# Mutating an antibody Fv against a DUF1353 protein

The target is a DUF1353 domain-containing protein from Lentisphaerota: MKIDVHKEDDRGNVYTLLEPLEYMGLTIPAGFESDGASVPRFFWQLVFPPGDSKALHAAFVHDYIYRTHPAGWTRADADKAFRELLIAGGIPARRANLAYYGVRWFGGGSWKEGKK

The starting Fv, with VH and VL each numbered sequentially: VH: EVQLVESGGGLVQPGGSLRLSCAASEFISDEQAFSWVRQAPGKGLEWVSVILSESFSLYADSVKGRFTISRDSSKNTLYLQMNSLRAEDTAVYYCARHEPPLYLAYWGQGTLVTVSS VL: DIQMTQPPSPLFASVGDRVTITCRASQSISSYLAWYQQKPGKAPKLLIYKASNLQSGVPSRFSGSGSETEFTLTISSLQPDDFATYYCQQHLTFILTFGQGTKVEIK

This is the structural model for those sequences.
Amino acid sequence: MKIDVHKEDDRGNVYTLLEPLEYMGLTIPAGFESDGASVPRFFWQLVFPPGDSKALHAAFVHDYIYRTHPAGWTRADADKAFRELLIAGGIPARRANLAYYGVRWFGGGSWKEGKK
Amino acid sequence: EVQLVESGGGLVQPGGSLRLSCAASEFISDEQAFSWVRQAPGKGLEWVSVILSESFSLYADSVKGRFTISRDSSKNTLYLQMNSLRAEDTAVYYCARHEPPLYLAYWGQGTLVTVSS
Amino acid sequence: DIQMTQPPSPLFASVGDRVTITCRASQSISSYLAWYQQKPGKAPKLLIYKASNLQSGVPSRFSGSGSETEFTLTISSLQPDDFATYYCQQHLTFILTFGQGTKVEIK
């Protein structure tokens, strides 16, 4: 996965996808920007520690689904994918579960802000 | 409306064990979260444990390793298994159901546990 | 863990008084704060969640405000039924923490 990183004063680090990302029938287009907004901020230290890229794949997929509501994907599906991608990226299972329950219990607002 | 009824409290000696039950009036699913909260006589509320799913639970440090929260969906019942009980575990124990985002919306009336020689 | 601090009890008041109870968090909890009322021998009852959202069935004389680390429960005109202990609780994390409680007693 090839990405670019820049800082925005109102968003912090913003990651831009340089090539399309395929996941389970989804194609996330090049140019898609991810800032972890679909993950509640108080869980960011758990998932996105500075200089650690292990969660970036999960963040791109989760932000994309939350923002675009792709056909056939529910919020529950996105949250399960988030956990699986965190684990696959090398996040320990206990931390991935905490992050998963974080988005399950606190992610409803971010989901509603997305449109499809 | 959700109704929660705790039972299983009583007098037990230090080092003993006790299992508390919490019966729910509505179906308990694995997507619902429940906590046990206790209150020692004349004291404030203290969170004890939460069950987020059948395979994921968290505990207060004061009870970690001694208490186990569980559920049996076939009986619509939540449990708290308490082992190696100490005098400081004496309290009224409440079960409560969470609503998103994680506040405790529904409470039982509590069951008293007394740990004394 | 996030520590929640309430002022010392009791708080003495008369029927009709405007009563204000404060709660302070040891770190920012955004607006994820709940208020509970408890009467002697009874279970706690939810009044307010997310700092300012009134639970269904709770009288409109109860209101909540604040964010980050400082929160307030207000009873606009104290009624006889309102003499009770009030607990704040952060619901930001899965490790829940309560304030010590503030007991409202008759003056």

All structures and outcomes here are computed predictions, not measurements, and real binding may differ.

Design 1. VH L102Y and VL F94Q are made together in the starting Fv, our template. VH L102, in CDR-H3, rests against target W105 and F106, while VL F94, in CDR-L3, touches both of these plus target F43, Y101 and G102. The predicted binding call is a large loss, and the complex cannot be modelled reliably. Both mutations bring polar groups to a largely hydrophobic surface, a plausible cost, but their effects cannot be separated.

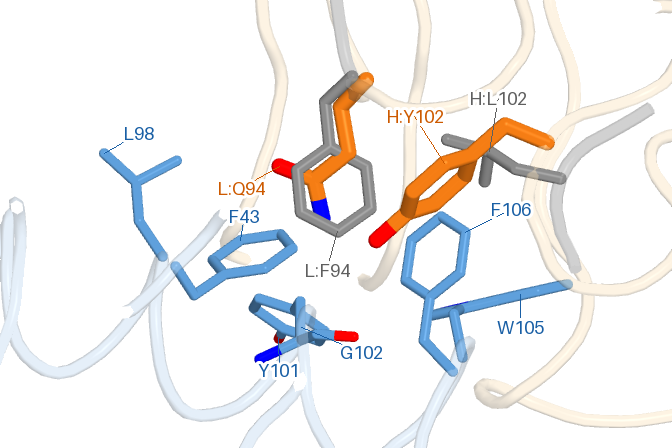
VH L102Y and VL F94Q are overlaid on the template's pose, with old side chains gray, new ones orange, and target residues, including F43, Y101, W105 and F106, blue. These views use one predicted model apiece and draw its polar contacts as dashes; the text goes by what most predictions agree on, which may be fewer bonds.

Design 2. VH S53V replaces a CDR-H2 serine that hydrogen-bonds to target Y101, and VH L102N replaces the leucine on target W105 and F106. This design is predicted to bind more weakly than the template. Its placement is uncertain. Valine cannot make the serine's side-chain bond and asparagine is a polar substitute for leucine, so either could contribute.

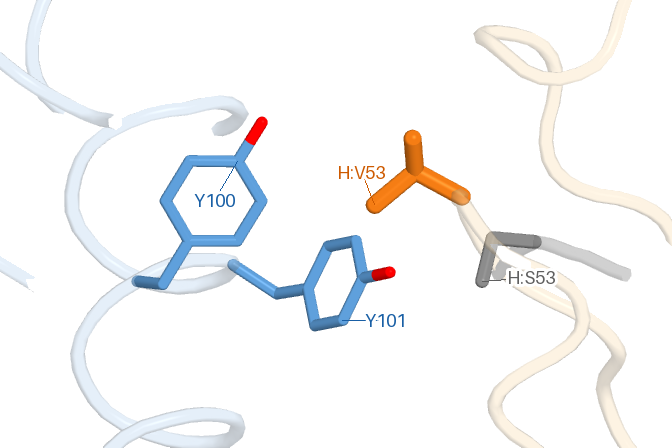
VH S53V is overlaid on the template's pose near target Y100 and Y101.

Design 3. The binder is altered by VH Q32N, shortening a CDR-H1 residue that only grazes target W105. Its modelled grip stays about the same. Asparagine is equally peripheral, which probably explains the indifference, although VL T93 replaces VL Y32 against target F42. The template is kept.

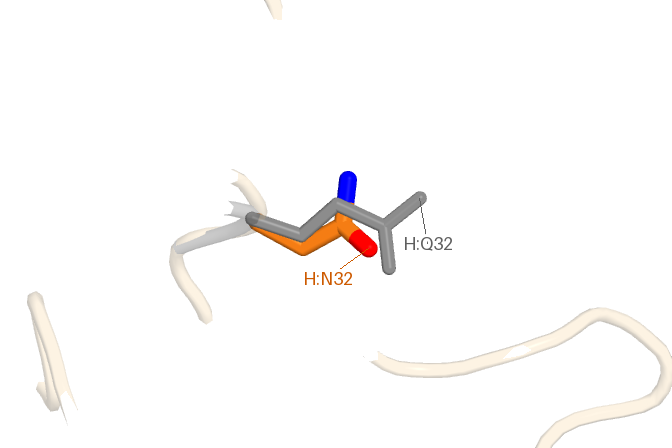
VH Q32N is shown with no target residue near enough to draw.

Design 4. VH L102F puts an aromatic ring in place of the leucine on target W105 and F106. The predicted call is a large gain in binding. Phenylalanine keeps both partners, and its broad, nonpolar face probably covers their rings more fully. Elsewhere, VL T93 again takes over from VL Y32 at target F42. This design becomes the template.

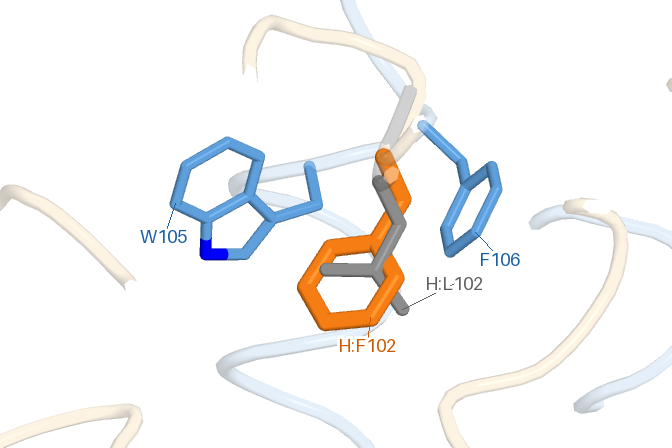
VH L102F is shown with target W105 and F106.

Design 5. VL H91K changes a CDR-L3 histidine that just brushes target F106. This design is expected to bind far more weakly than the template, and no dependable binding geometry emerges. So marginal a contact does not explain the loss, though a lysine charge may be hard to accommodate beside the aromatic cluster.

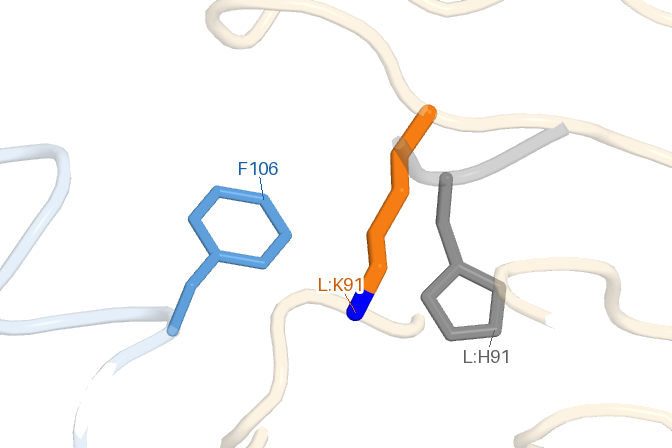
VL H91K is overlaid on the template's pose beside target F106.

Design 6. VH F102G removes the side chain lying against target W105 and F106. The predicted grip loosens greatly, leaving the binder's position unresolved. Glycine offers nothing to cover those rings and may also make CDR-H3 more flexible.

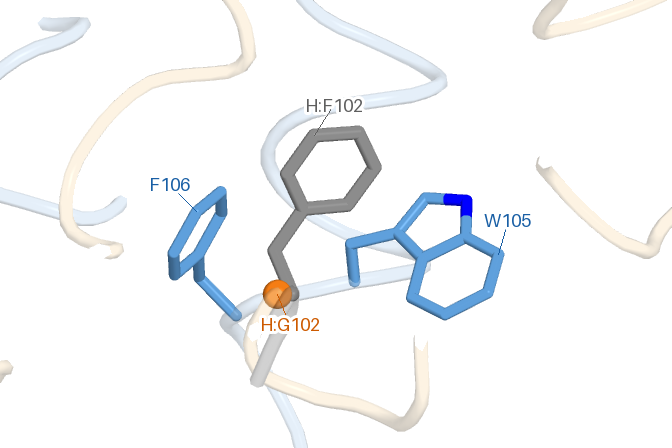
VH F102G is overlaid on the template's pose with target W105 and F106.

Design 7. VL F94Y adds a hydroxyl to a ring that, in this template, touches target F43, L98, Y101, G102, W105 and F106. The computed binding call is a loss. Tyrosine still meets target F43, L98 and Y101 and hydrogen-bonds to the backbone of target L98 and G102, but gives up target W105 and F106. The new bonds apparently do not repay the lost packing and the cost of stripping water from a hydroxyl.

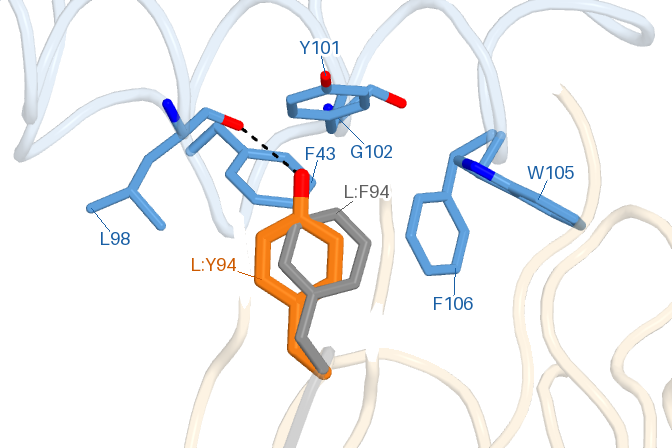
VL F94Y is shown among target F43, L98, Y101, G102, W105 and F106.

Design 8. VH S53G removes the hydroxyl that bonds to target Y101. This design is predicted to bind about as strongly as the template, which is kept. Glycine hardly reaches the tyrosine, so the bond seems to be worth little, perhaps because water can substitute for it.

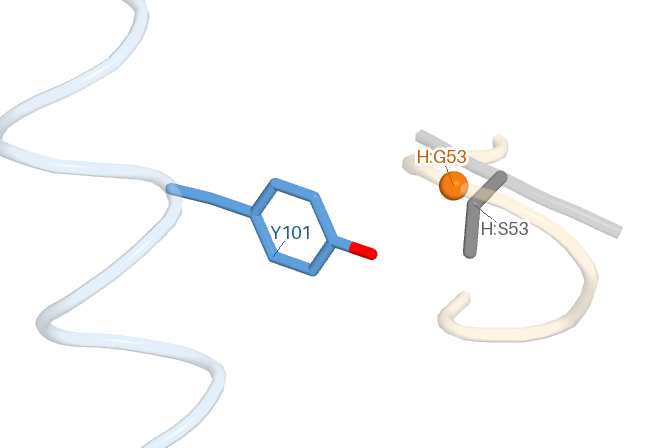
VH S53G is shown beside target Y101.

Design 9. VH F102R exchanges the ring on target W105 and F106 for a long, positively charged side chain. The modelled grip loosens sharply, with no trustworthy arrangement of the complex. Arginine can stack on aromatic rings, but this position appears to prefer nonpolar bulk.

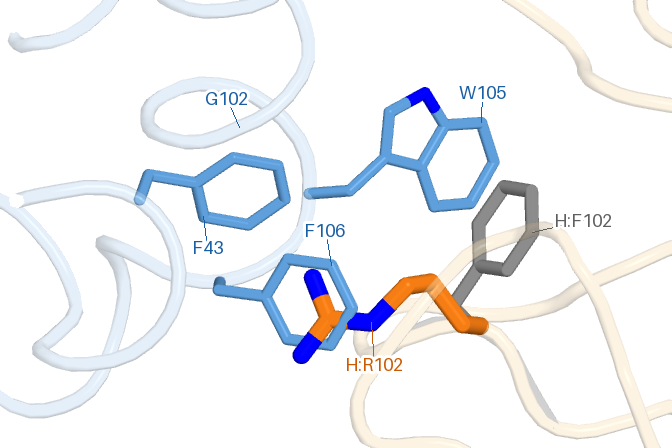
VH F102R is overlaid on the template's pose among target F43, G102, W105 and F106.

Design 10. VH L52F enlarges a CDR-H2 residue that leans on target Y101. The predicted binding call is a gain. Phenylalanine reaches both target Y101 and W105. Elsewhere, VH E31 forms a salt bridge with target R104 and VH L58 meets target L98, while VH S53 loses its hydrogen bond and VL F94 leaves target W105. Bridging two aromatic residues probably helps, as may the new charge pair. This design becomes the template.

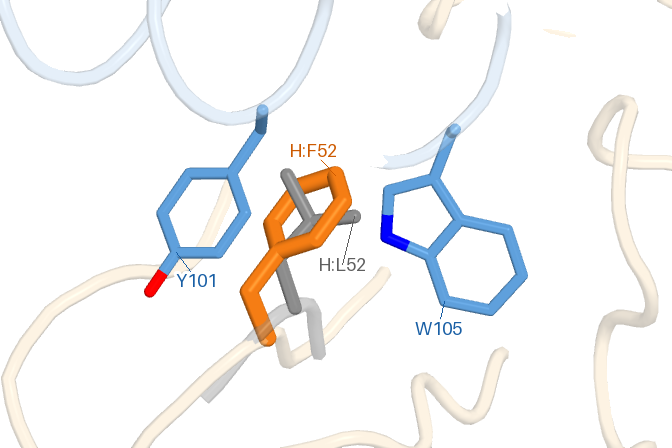
VH L52F is shown with target Y101 and W105.

Design 11. VH P101Y replaces a CDR-H3 proline touching target F106, and VL L92A trims a CDR-L3 leucine touching target F42. This design is expected to bind more strongly than the template. VH Y101 keeps the contact with target F106, makes a backbone-to-backbone hydrogen bond with target W105, and bonds to the backbone of target G109. VL A92 still touches target F42, now joined by VL S30 and Y32 in place of VL T93. VH P100 leaves target W105, and VL F94 leaves target L98. The new bonds, the repacking or both may be responsible, since neither mutation is tested alone. Both enter the template.

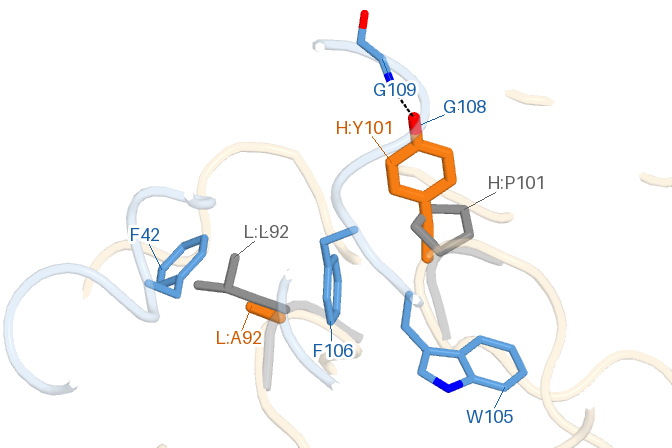
VH P101Y and VL L92A are shown with target F42, W105, F106, G108 and G109.

Design 12. The binder is altered by VH E99Y, at a CDR-H3 glutamate that scarcely meets target W105. Its predicted grip loosens. Tyrosine makes the same glancing contact, so the contacts leave this result unexplained.

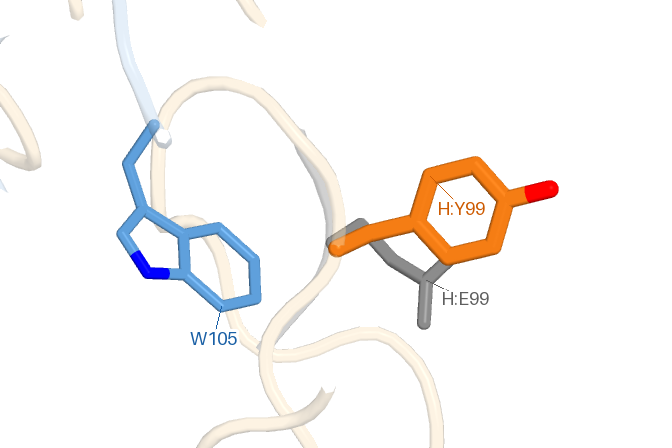
VH E99Y is shown near target W105.

Design 13. VH E31Q neutralizes the CDR-H1 glutamate paired with target R104. The computed binding call is a loss. Glutamine only skims target R104 and W105, and the salt bridge is gone. Because the two side chains are nearly the same size, the charge is probably what matters.

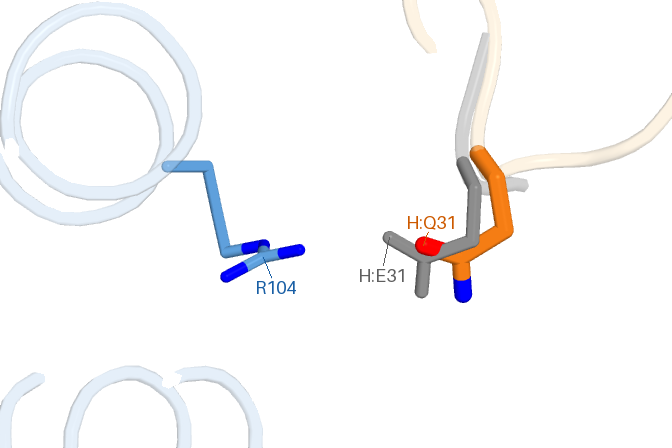
VH E31Q is shown beside target R104.

Design 14. VH H98Y puts a larger ring in place of a CDR-H3 histidine that sits against target W105. This design is predicted to bind far more weakly than the template and cannot be placed with confidence. Tyrosine may crowd the space or disturb the base of the loop.

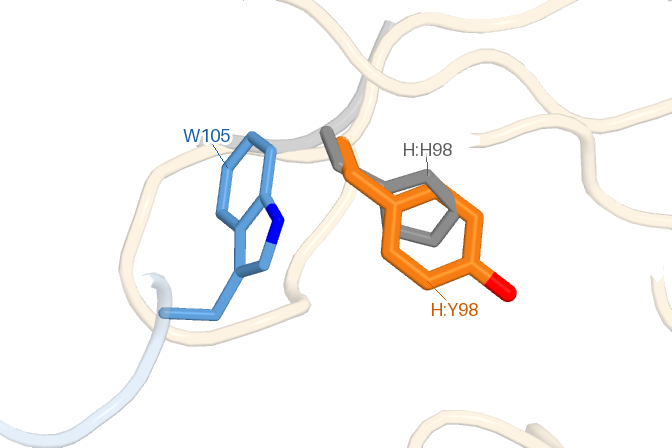
VH H98Y is overlaid on the template's pose beside target W105.

Design 15. VH E31A cuts the salt-bridge partner of target R104 back to a methyl group. The modelled grip loosens greatly. Alanine has only a faint contact with target W105, and VL S30 comes away from target F42. Glutamine may have cost less because it retains the length and polarity to approach the arginine.

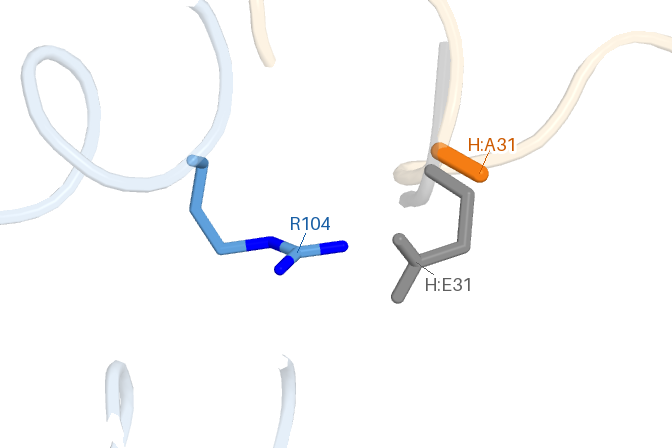
VH E31A is shown beside target R104.

Design 16. VH F56W enlarges the CDR-H2 ring on target N97, L98 and Y101, while VL F94S removes the ring on target F43, Y101, G102 and F106. The predicted binding call is a large loss, with no reliable model of the contacts. Serine could leave a hydrophobic gap and tryptophan could be too bulky, but the pair does not distinguish these possibilities.

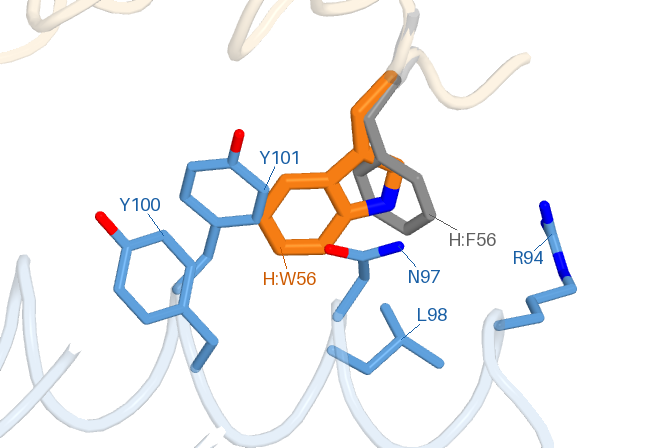
VH F56W is overlaid on the template's pose among target R94, N97, L98, Y100 and Y101.

The best overall is design 11, carrying VH L52F, P101Y and L102F with VL L92A. It is predicted to bind far more strongly than the starting Fv, and its interface is modelled with confidence.

Its sequence is: VH: EVQLVESGGGLVQPGGSLRLSCAASEFISDEQAFSWVRQAPGKGLEWVSVIFSESFSLYADSVKGRFTISRDSSKNTLYLQMNSLRAEDTAVYYCARHEPYFYLAYWGQGTLVTVSS VL: DIQMTQPPSPLFASVGDRVTITCRASQSISSYLAWYQQKPGKAPKLLIYKASNLQSGVPSRFSGSGSETEFTLTISSLQPDDFATYYCQQHATFILTFGQGTKVEIK

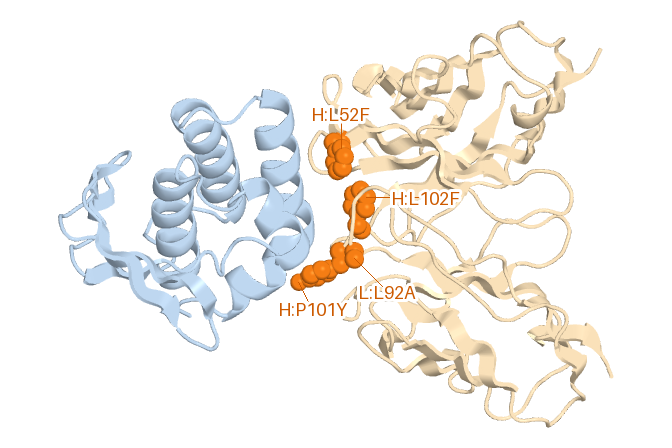
The final complex is shown with the target pale blue, the binder pale orange, and the side chains that differ from the start as orange spheres.

The predictions favor a binder that covers the target's helical, aromatic patch of F42, F43, Y101, W105 and F106 with well-fitted rings. Phenylalanine is the best residue tried at VH 102, against target W105 and F106, at VH 52, spanning target Y101 and W105, and at VL 94, against target F43, Y101, G102 and F106. VH A33, F56 and L58 add nonpolar contacts, though none is tested alone.

Around this core, the predictions favor glutamate at VH 31 to pair with target R104, and keeping the histidines at VH 98 and VL 91 and the glutamate at VH 99. Tyrosine at VH 101, bonding to the target's backbone, and alanine at VL 92, beside target F42, are supported only as a pair. VH 32 tolerates asparagine and VH 53 tolerates glycine.

The changes to avoid, by these predictions, are charge or loss of bulk at VH 102, a hydroxyl on VL F94, a larger ring at VH 98, and neutralizing VH E31. An extra hydrogen bond is not expected to help if it costs aromatic packing.